The target is a pentatricopeptide repeat (PPR) protein from Thalictrum thalictroides, possibly just one domain of it. The binding site is mostly helical, with a few loop residues, and mixes hydrophobic side chains with polar and charged ones.

Target sequence: MLGRSMKPDVVTYNSLIHGLCRFGRQKEALSLFEKMLSQNIKPNVTTCNILVDFLSKQGRMKDAFQIVEMMSHTGLKPDVVTYNSLIHGLCVLDQWNEAKKILVKIHGLCMTINGS

The starting design is a 71-residue minibinder with two helices joined by a loop: SSKLEKEFIEMLHKLATYFFSNILEIIERALSSNLNRKERREITEEIIINIEEFIEMTKRLREEYERRLRQ

The predicted pose of the binder on its target:
């Protein structure tokens, strides 16, 4: 019988999704992300950072920015890891002016004194 | 705490000025050049290294500031 202690948590999903992304099993990683949502296990910033990084390194910047937009709509805040992945993908694609726009966001995040 | 906060802010500004001037100079070099694929990847890595160093140094600086606040 399925006990509540047997249900995977967000950390487990993040680890599995990350592993699938590392081994190039893109469709399986996205399918697992969909399963996570269907089981009402809320993605966290780490979940989104794994996906943004994977998509950015594949050059799928439209999809990467869609994840970032989803973060905004679900109350998750992109962090320096999120933006660093986007800059990497943009620079590899020769989109330097777009990378400069993202760089401003890293600057703002790192210069915040109050941590709130 | 006002003295510590001022020192922390001044050090952050120095780090930001150093790293962001370097990163922007690299980007301007890329914009003004006709880069092939290999050169583009090399410049991308240079930029990412600078960003990662900046993030790490601001993290260390914030940790030191927070530690001194607890004294």
């Amino acid at each position: 019988m399925l006990g509540r202690s047997m249900k995977p948590d967000v950390v487990t999903y993040n680890s599995l999704i990350h592993g699938l992304c590392r081994f190039g099993r893109q469709k399986e990683a996205l399918s697992l992300f969909e399963k996570m949502l269907s089981q009402n296990i809320k993605p966290n910033v780490t979940t989104c950072n794994i996906l943004v990084d994977f998509l950015s390194k594949q050059g799928r910047m439209k999809d990467a920015f869609q994840i970032v937009e989803m973060m905004s709509h679900t109350g998750l805040k992109p962090d320096v890891v999120t933006y660093n992945s986007l800059i990497h993908g943009l620079c590899v694609l020769d989109q330097w002016n777009e990378a400069k726009k993202i760089l401003v966001k890293i600057h703002g995040l790192c210069m915040t004194i109050n941590g709130s | 705490s006002s003295k510590l906060e001022k020192e922390f802010i001044e050090m952050l500004h120095k780090l930001a000025t150093y790293f962001f001037s370097n990163i922007l100079e690299i980007i301007e070099r890329a914009l003004s050049s006709n880069l092939n694929r290999k050169e583009r990847r090399e410049i991308t890595e240079e930029i990412i290294i600078n960003i990662e160093e900046f993030i790490e140094m601001t993290k260390r600086l914030r940790e030191e500031y927070e530690r001194r606040l607890r004294q």

All structures and binding effects described here are computed, and none is measured. Each design makes a substitution in the running best, initially the starting design, and is compared with it.

If we introduce I51Q, should we expect the binder to improve? No, expect a decline. Ile51, in the binder's second helix, rests against the target's Ile87 and Leu103. Glutamine instead hydrogen-bonds to the target's Asn84 and His88, and the pose shifts, pulling the binder's Leu12 and His13 off the target's Met111. The new polar bonds apparently do not repay the lost hydrophobic packing.

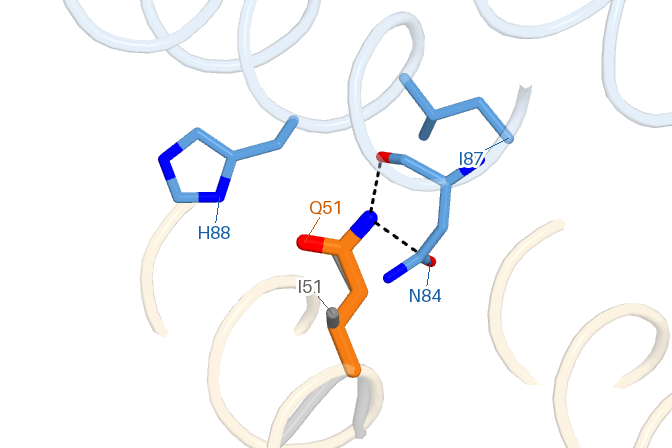
I51Q near the target's Asn84, Ile87 and His88, with the old binder laid onto the new pose, the old side chain gray, the new one orange and target residues blue. Throughout, dashed lines are the polar contacts of just the one model drawn; the discussion ignores those that don't recur across predictions.

What does I48E do to affinity for the target? It is predicted to reduce it sharply. Ile48, in the binder's second helix, lies against the target's His88. With glutamate, no reliable pose emerges, so there are no new contacts to read. One possibility is that a charge is costly to bury here.

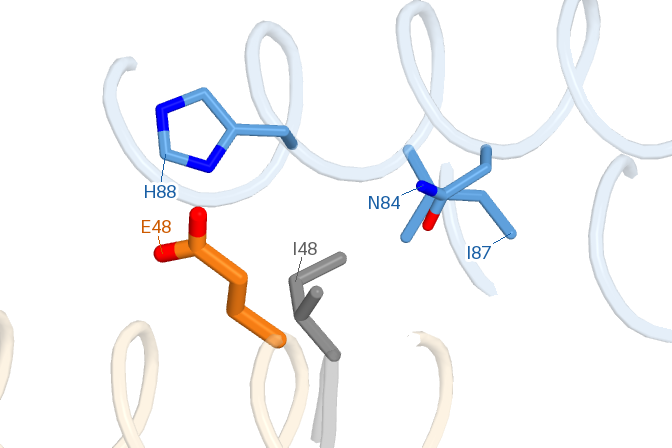
I48E beside the target's Asn84, Ile87 and His88.

Is R40K expected to increase affinity? No; a decrease is expected. Arg40, early in the binder's second helix, hydrogen-bonds to the backbone of the target's Val92 and touches Asp94 and Trp96. Lysine forms a salt bridge with Asp94 but gives up the backbone bond and the Trp96 contact, while the binder's Thr44 leaves Val92. Arginine's broad, hydrogen-bonding tip seems to offer more than charge.

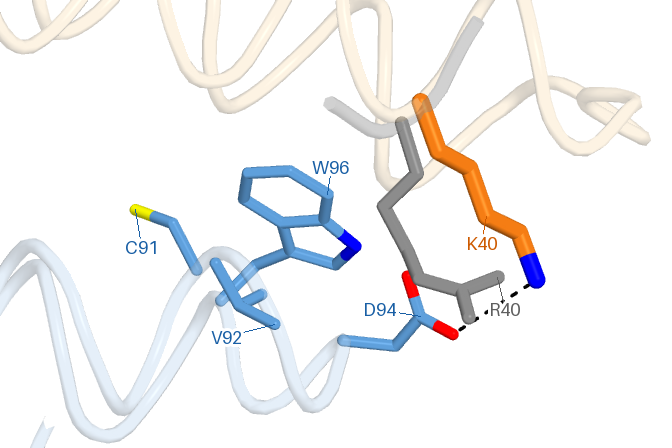
R40K with the target's Cys91, Val92, Asp94 and Trp96.

Should we expect L24E to improve the binder? Yes, an improvement is expected. Leu24, in the binder's first helix, leans on the target's Lys100, whereas glutamate makes no lasting target contact. Elsewhere, the binder's Glu52 gains a hydrogen bond to the target's Asn84, and its Ile55 reaches the target's Ile106. A negative charge may suit the neighborhood of Lys100, but no salt bridge from Glu24 supports that idea. L24E is carried forward into the running best.

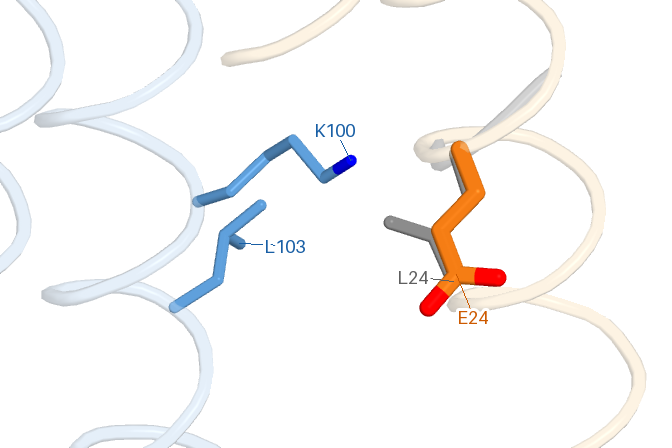
L24E near the target's Lys100 and Leu103.

How does T44I affect affinity? It lowers it in the prediction. Thr44, in the binder's second helix, sits against the target's His88, Cys91 and Val92, and isoleucine keeps these partners. Further along, however, the binder's Glu52 loses its bond to the target's Asn84, and its Thr58 leaves the target's Cys110. The larger side chain may nudge the helix out of place.

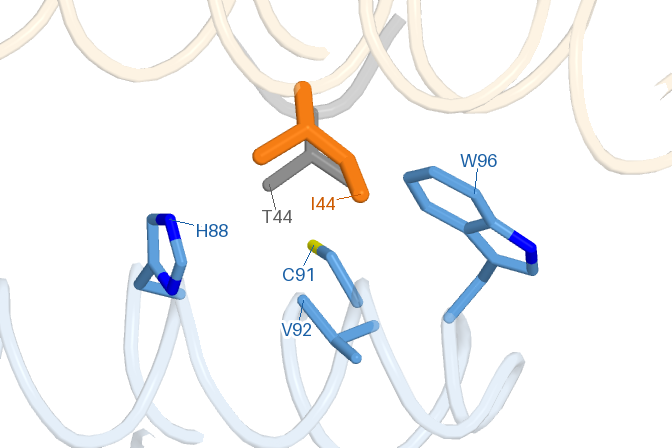
T44I among the target's His88, Cys91, Val92 and Trp96.

Is an increase in affinity expected from L31Y? No; a large decrease is expected. Leu31, near the end of the binder's first helix, meets the target's Trp96. Tyrosine might pair with that ring in principle, but the complex can no longer be modelled with confidence. Crowding is a plausible cause, though no contacts confirm it.

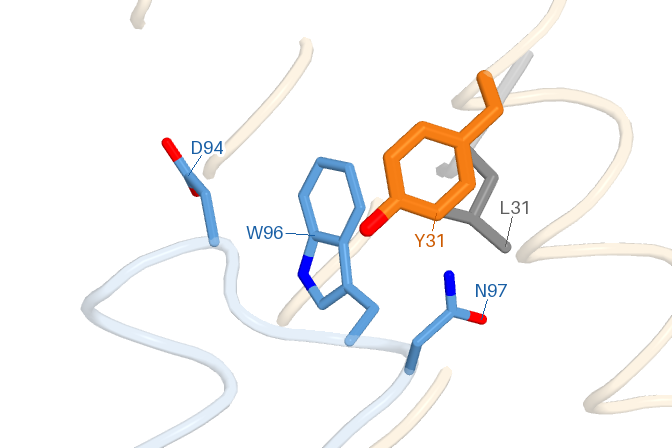
L31Y near the target's Asp94, Trp96 and Asn97.

If we make L12V, should the binder improve? No, a decline is predicted. Leu12, in the binder's first helix, contacts the target's Met111, and the shorter valine touches both Cys110 and Met111. The binder's Ala16 moves from Met111 to the target's His107, and its Glu52 loses the bond to the target's Asn84. Despite added contacts with the target's Ile106 and Ile113, the rearranged fit seems poorer.

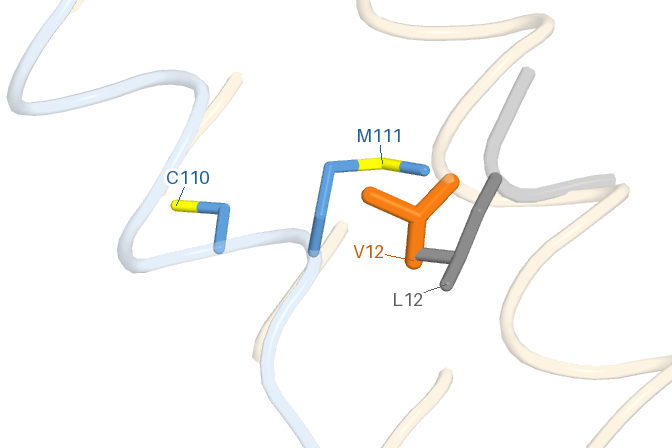
L12V beside the target's Cys110 and Met111.

What happens to affinity with L35V? The prediction leaves it about the same. Leu35, in the binder's loop, only grazes the target's Trp96, and valine has no consistent contact. There is probably little to lose at this edge, and the running best keeps leucine.

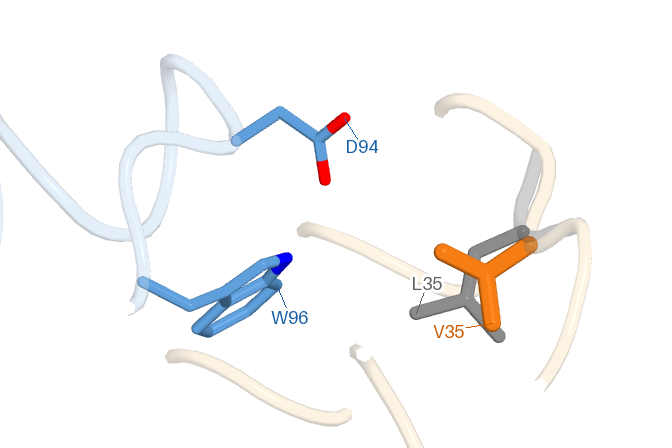
L35V near the target's Asp94 and Trp96.

Is L12W expected to strengthen binding? No; a large loss is expected. Tryptophan keeps the binder's contact with the target's Met111, reaches Cys110 and hydrogen-bonds to its backbone. But the binder's His13 and Ala16 come off Met111, and its Phe8 leaves the target's Ile113, even as a few contacts form elsewhere. With both a smaller and a larger replacement faring worse, leucine's shape appears well matched to this spot.

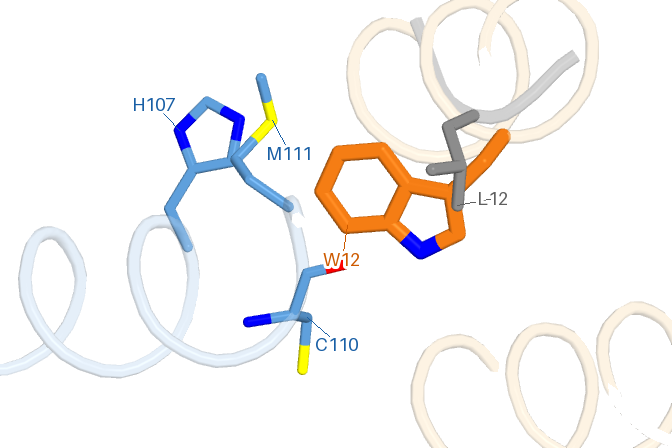
L12W with the target's His107, Cys110 and Met111.

Would we expect a better binder with A30R? No, expect a weaker one. Ala30, late in the binder's first helix, nestles against the target's Trp96. Arginine retains that contact and forms a salt bridge with the target's Asp94. Meanwhile, the binder's Arg40, Ile43 and Thr44 lose their packing against Asp94, Trp96 and Val92, respectively. The long side chain seems to gain its bridge at its neighbors' expense.

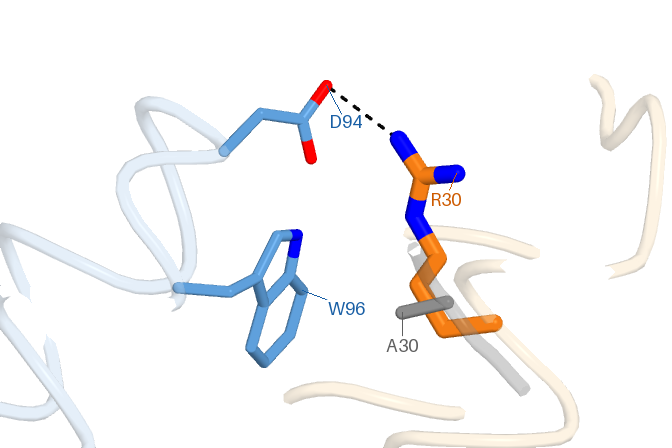
A30R next to the target's Asp94 and Trp96.

What does F20H do to affinity? It is predicted to reduce it greatly. Phe20, midway along the binder's first helix, spans the target's Leu103 and His107. Histidine stays against His107 and hydrogen-bonds to it, but lets go of Leu103. The binder's Ala16 and Glu52 also lose their contacts with the target's Met111 and Asn84. A smaller, polar ring is probably a poor cover for this hydrophobic surface.

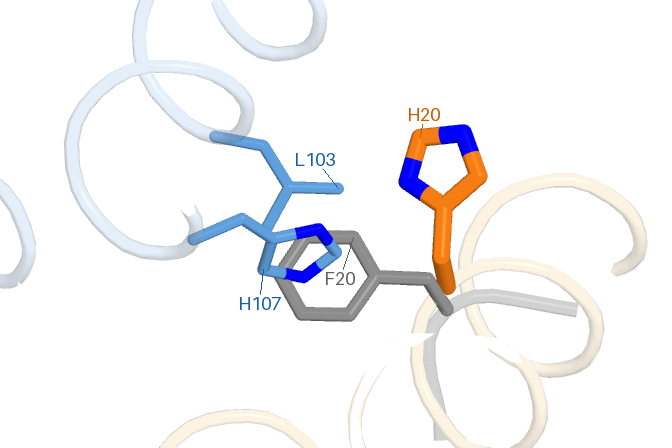
F20H by the target's Leu103 and His107.

Is Y65W expected to raise affinity? No; little change is expected. Tyr65, late in the binder's second helix, just brushes the target's Ile113, and tryptophan finds no regular partner. A larger ring seems to add nothing this far out, so tyrosine stays.

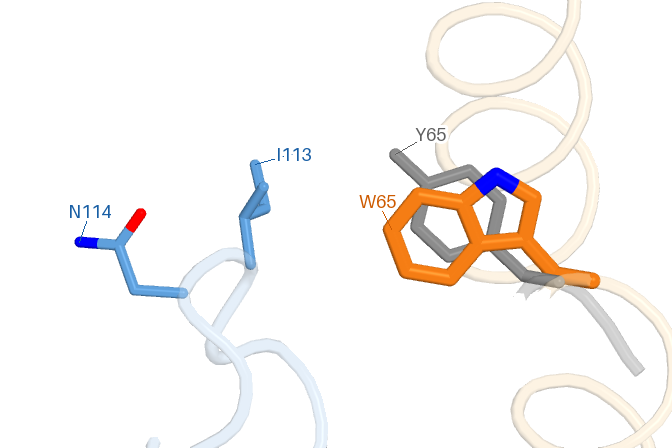
Y65W near the target's Ile113 and Asn114.

If we introduce L31A, should we expect an improvement? Yes, the prediction improves. Alanine still touches the target's Trp96, as leucine did, although the binder's Ile43 and Thr58 lose contact with the target's Trp96 and Cys110. The contacts do not explain the gain. Together with the tyrosine result, it suggests that the binder's position 31 favors less bulk. L31A joins L24E in the running best.

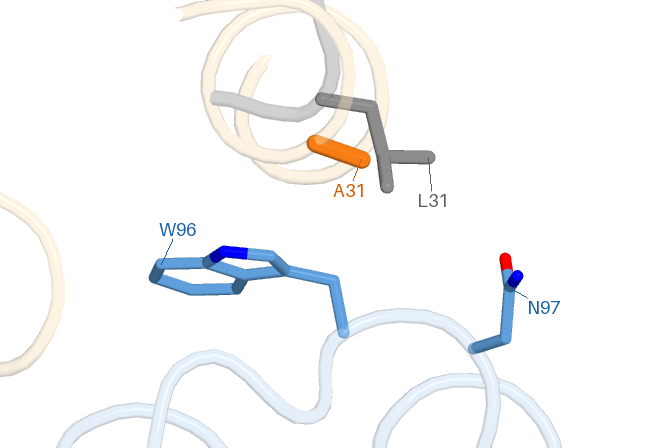
L31A beside the target's Trp96 and Asn97.

What does T44I do to affinity now that Ala31 is in the binder? It again reduces it in the prediction. Isoleucine keeps threonine's contacts with the target's Cys91 and Val92 but loses His88, as does the binder's Glu45, which had hydrogen-bonded to it. The binder's Arg40 gains a salt bridge to the target's Asp94 while leaving Trp96. In both backgrounds, the smaller, more polar threonine seems to fit better among its neighbors.

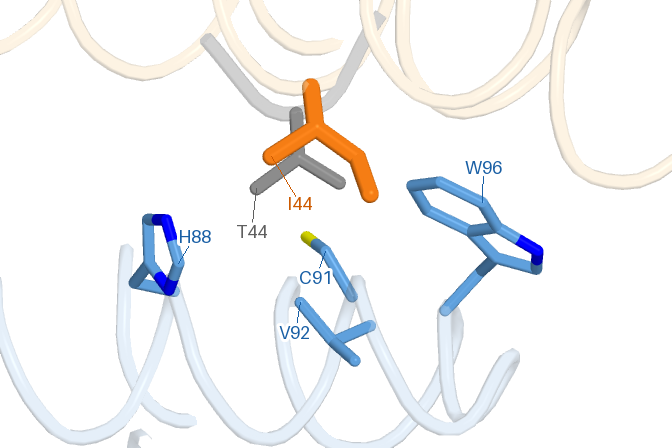
T44I with the target's His88, Cys91, Val92 and Trp96.

Is R40K expected to increase affinity in this background? No; a decrease is expected here too. This time the binder's lysine touches the target's Val92, Asp94 and Trp96 and forms the Asp94 salt bridge. What it lacks in both designs is arginine's hydrogen bond to the Val92 backbone, which makes that bond the likeliest reason for the preference.

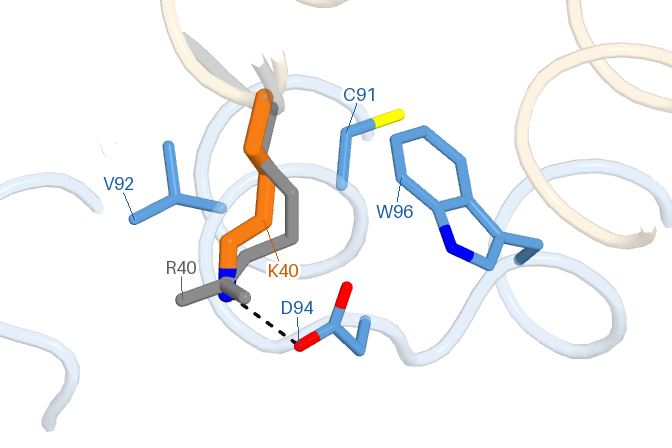
R40K among the target's Cys91, Val92, Asp94 and Trp96.

Should we expect I51F to improve the binder? No, expect a steep decline. The binder's Ile51 fits against the target's Ile87 and Leu103, but phenylalanine yields no dependable pose. Its rigid ring may be too bulky. Considered alongside the glutamine result, this suggests that the position needs both hydrophobic character and a suitable shape.

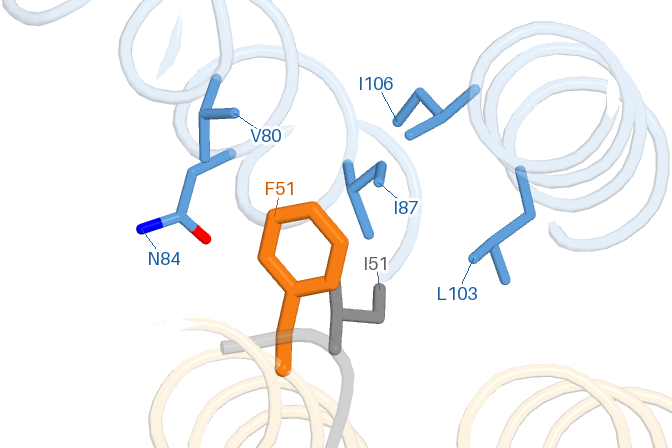
I51F near the target's Val80, Asn84, Ile87, Leu103 and Ile106.

How does E56F change affinity? It is predicted to leave it essentially alone. At this position in the binder's second helix, neither glutamate nor phenylalanine holds a target contact. The binder's Ile43 regains the target's Trp96 without evident benefit, and the running best keeps glutamate.

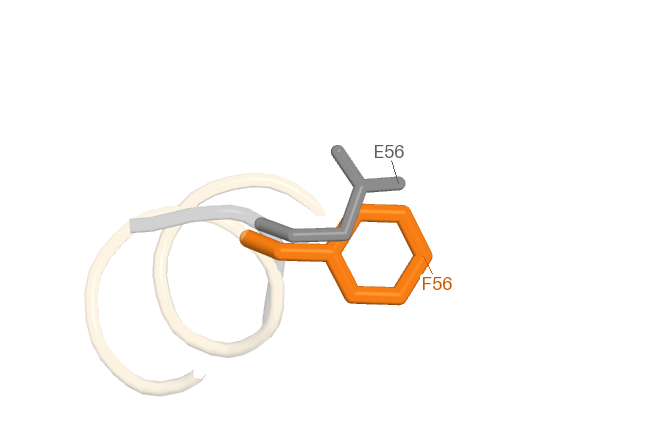
E56F, with no target residue close enough to be drawn.

The best design overall is L24E/L31A. It is predicted to bind far better than the starting design, and its interface is modelled with confidence.

Final sequence: SSKLEKEFIEMLHKLATYFFSNIEEIIERAASSNLNRKERREITEEIIINIEEFIEMTKRLREEYERRLRQ

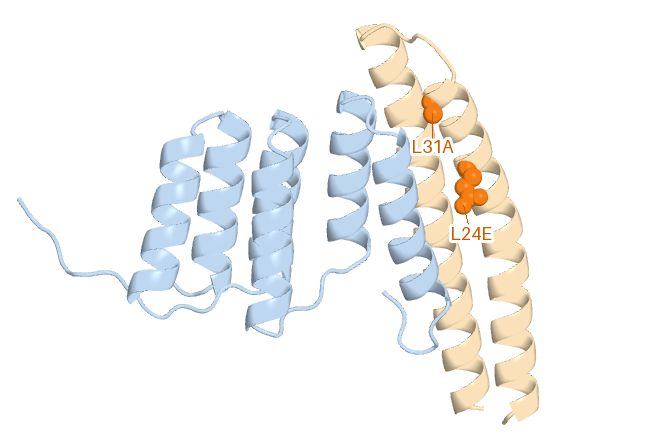
The whole final complex, with the target pale blue, the binder pale orange and the side chains that differ from the start as orange spheres.

The predictions favor a binder with closely fitted hydrophobic side chains along the interface: Leu12 against the target's Met111, Phe20 across Leu103, Ile106 and His107, Ile48 against Asn84 and His88, and Ile51 against Ile87 and Leu103. Around the target's Trp96, they favor small side chains at binder positions 30 and 31, alongside the binder's Ile27 and Ile47, which are never varied. They also favor Arg40 for its bond to the target's Val92 backbone, Thr44 against the target's His88, Cys91 and Val92, and glutamate over leucine at binder position 24, near the target's Lys100.

The predictions argue against added bulk at binder positions 12, 30, 31, 44 and 51, against shortening Leu12, and against the polar replacements tried at 20, 48 and 51. A new hydrogen bond or salt bridge tends not to help when it displaces existing packing or a backbone bond. The substitutions tried at the binder's peripheral positions 35, 56 and 65 make little predicted difference.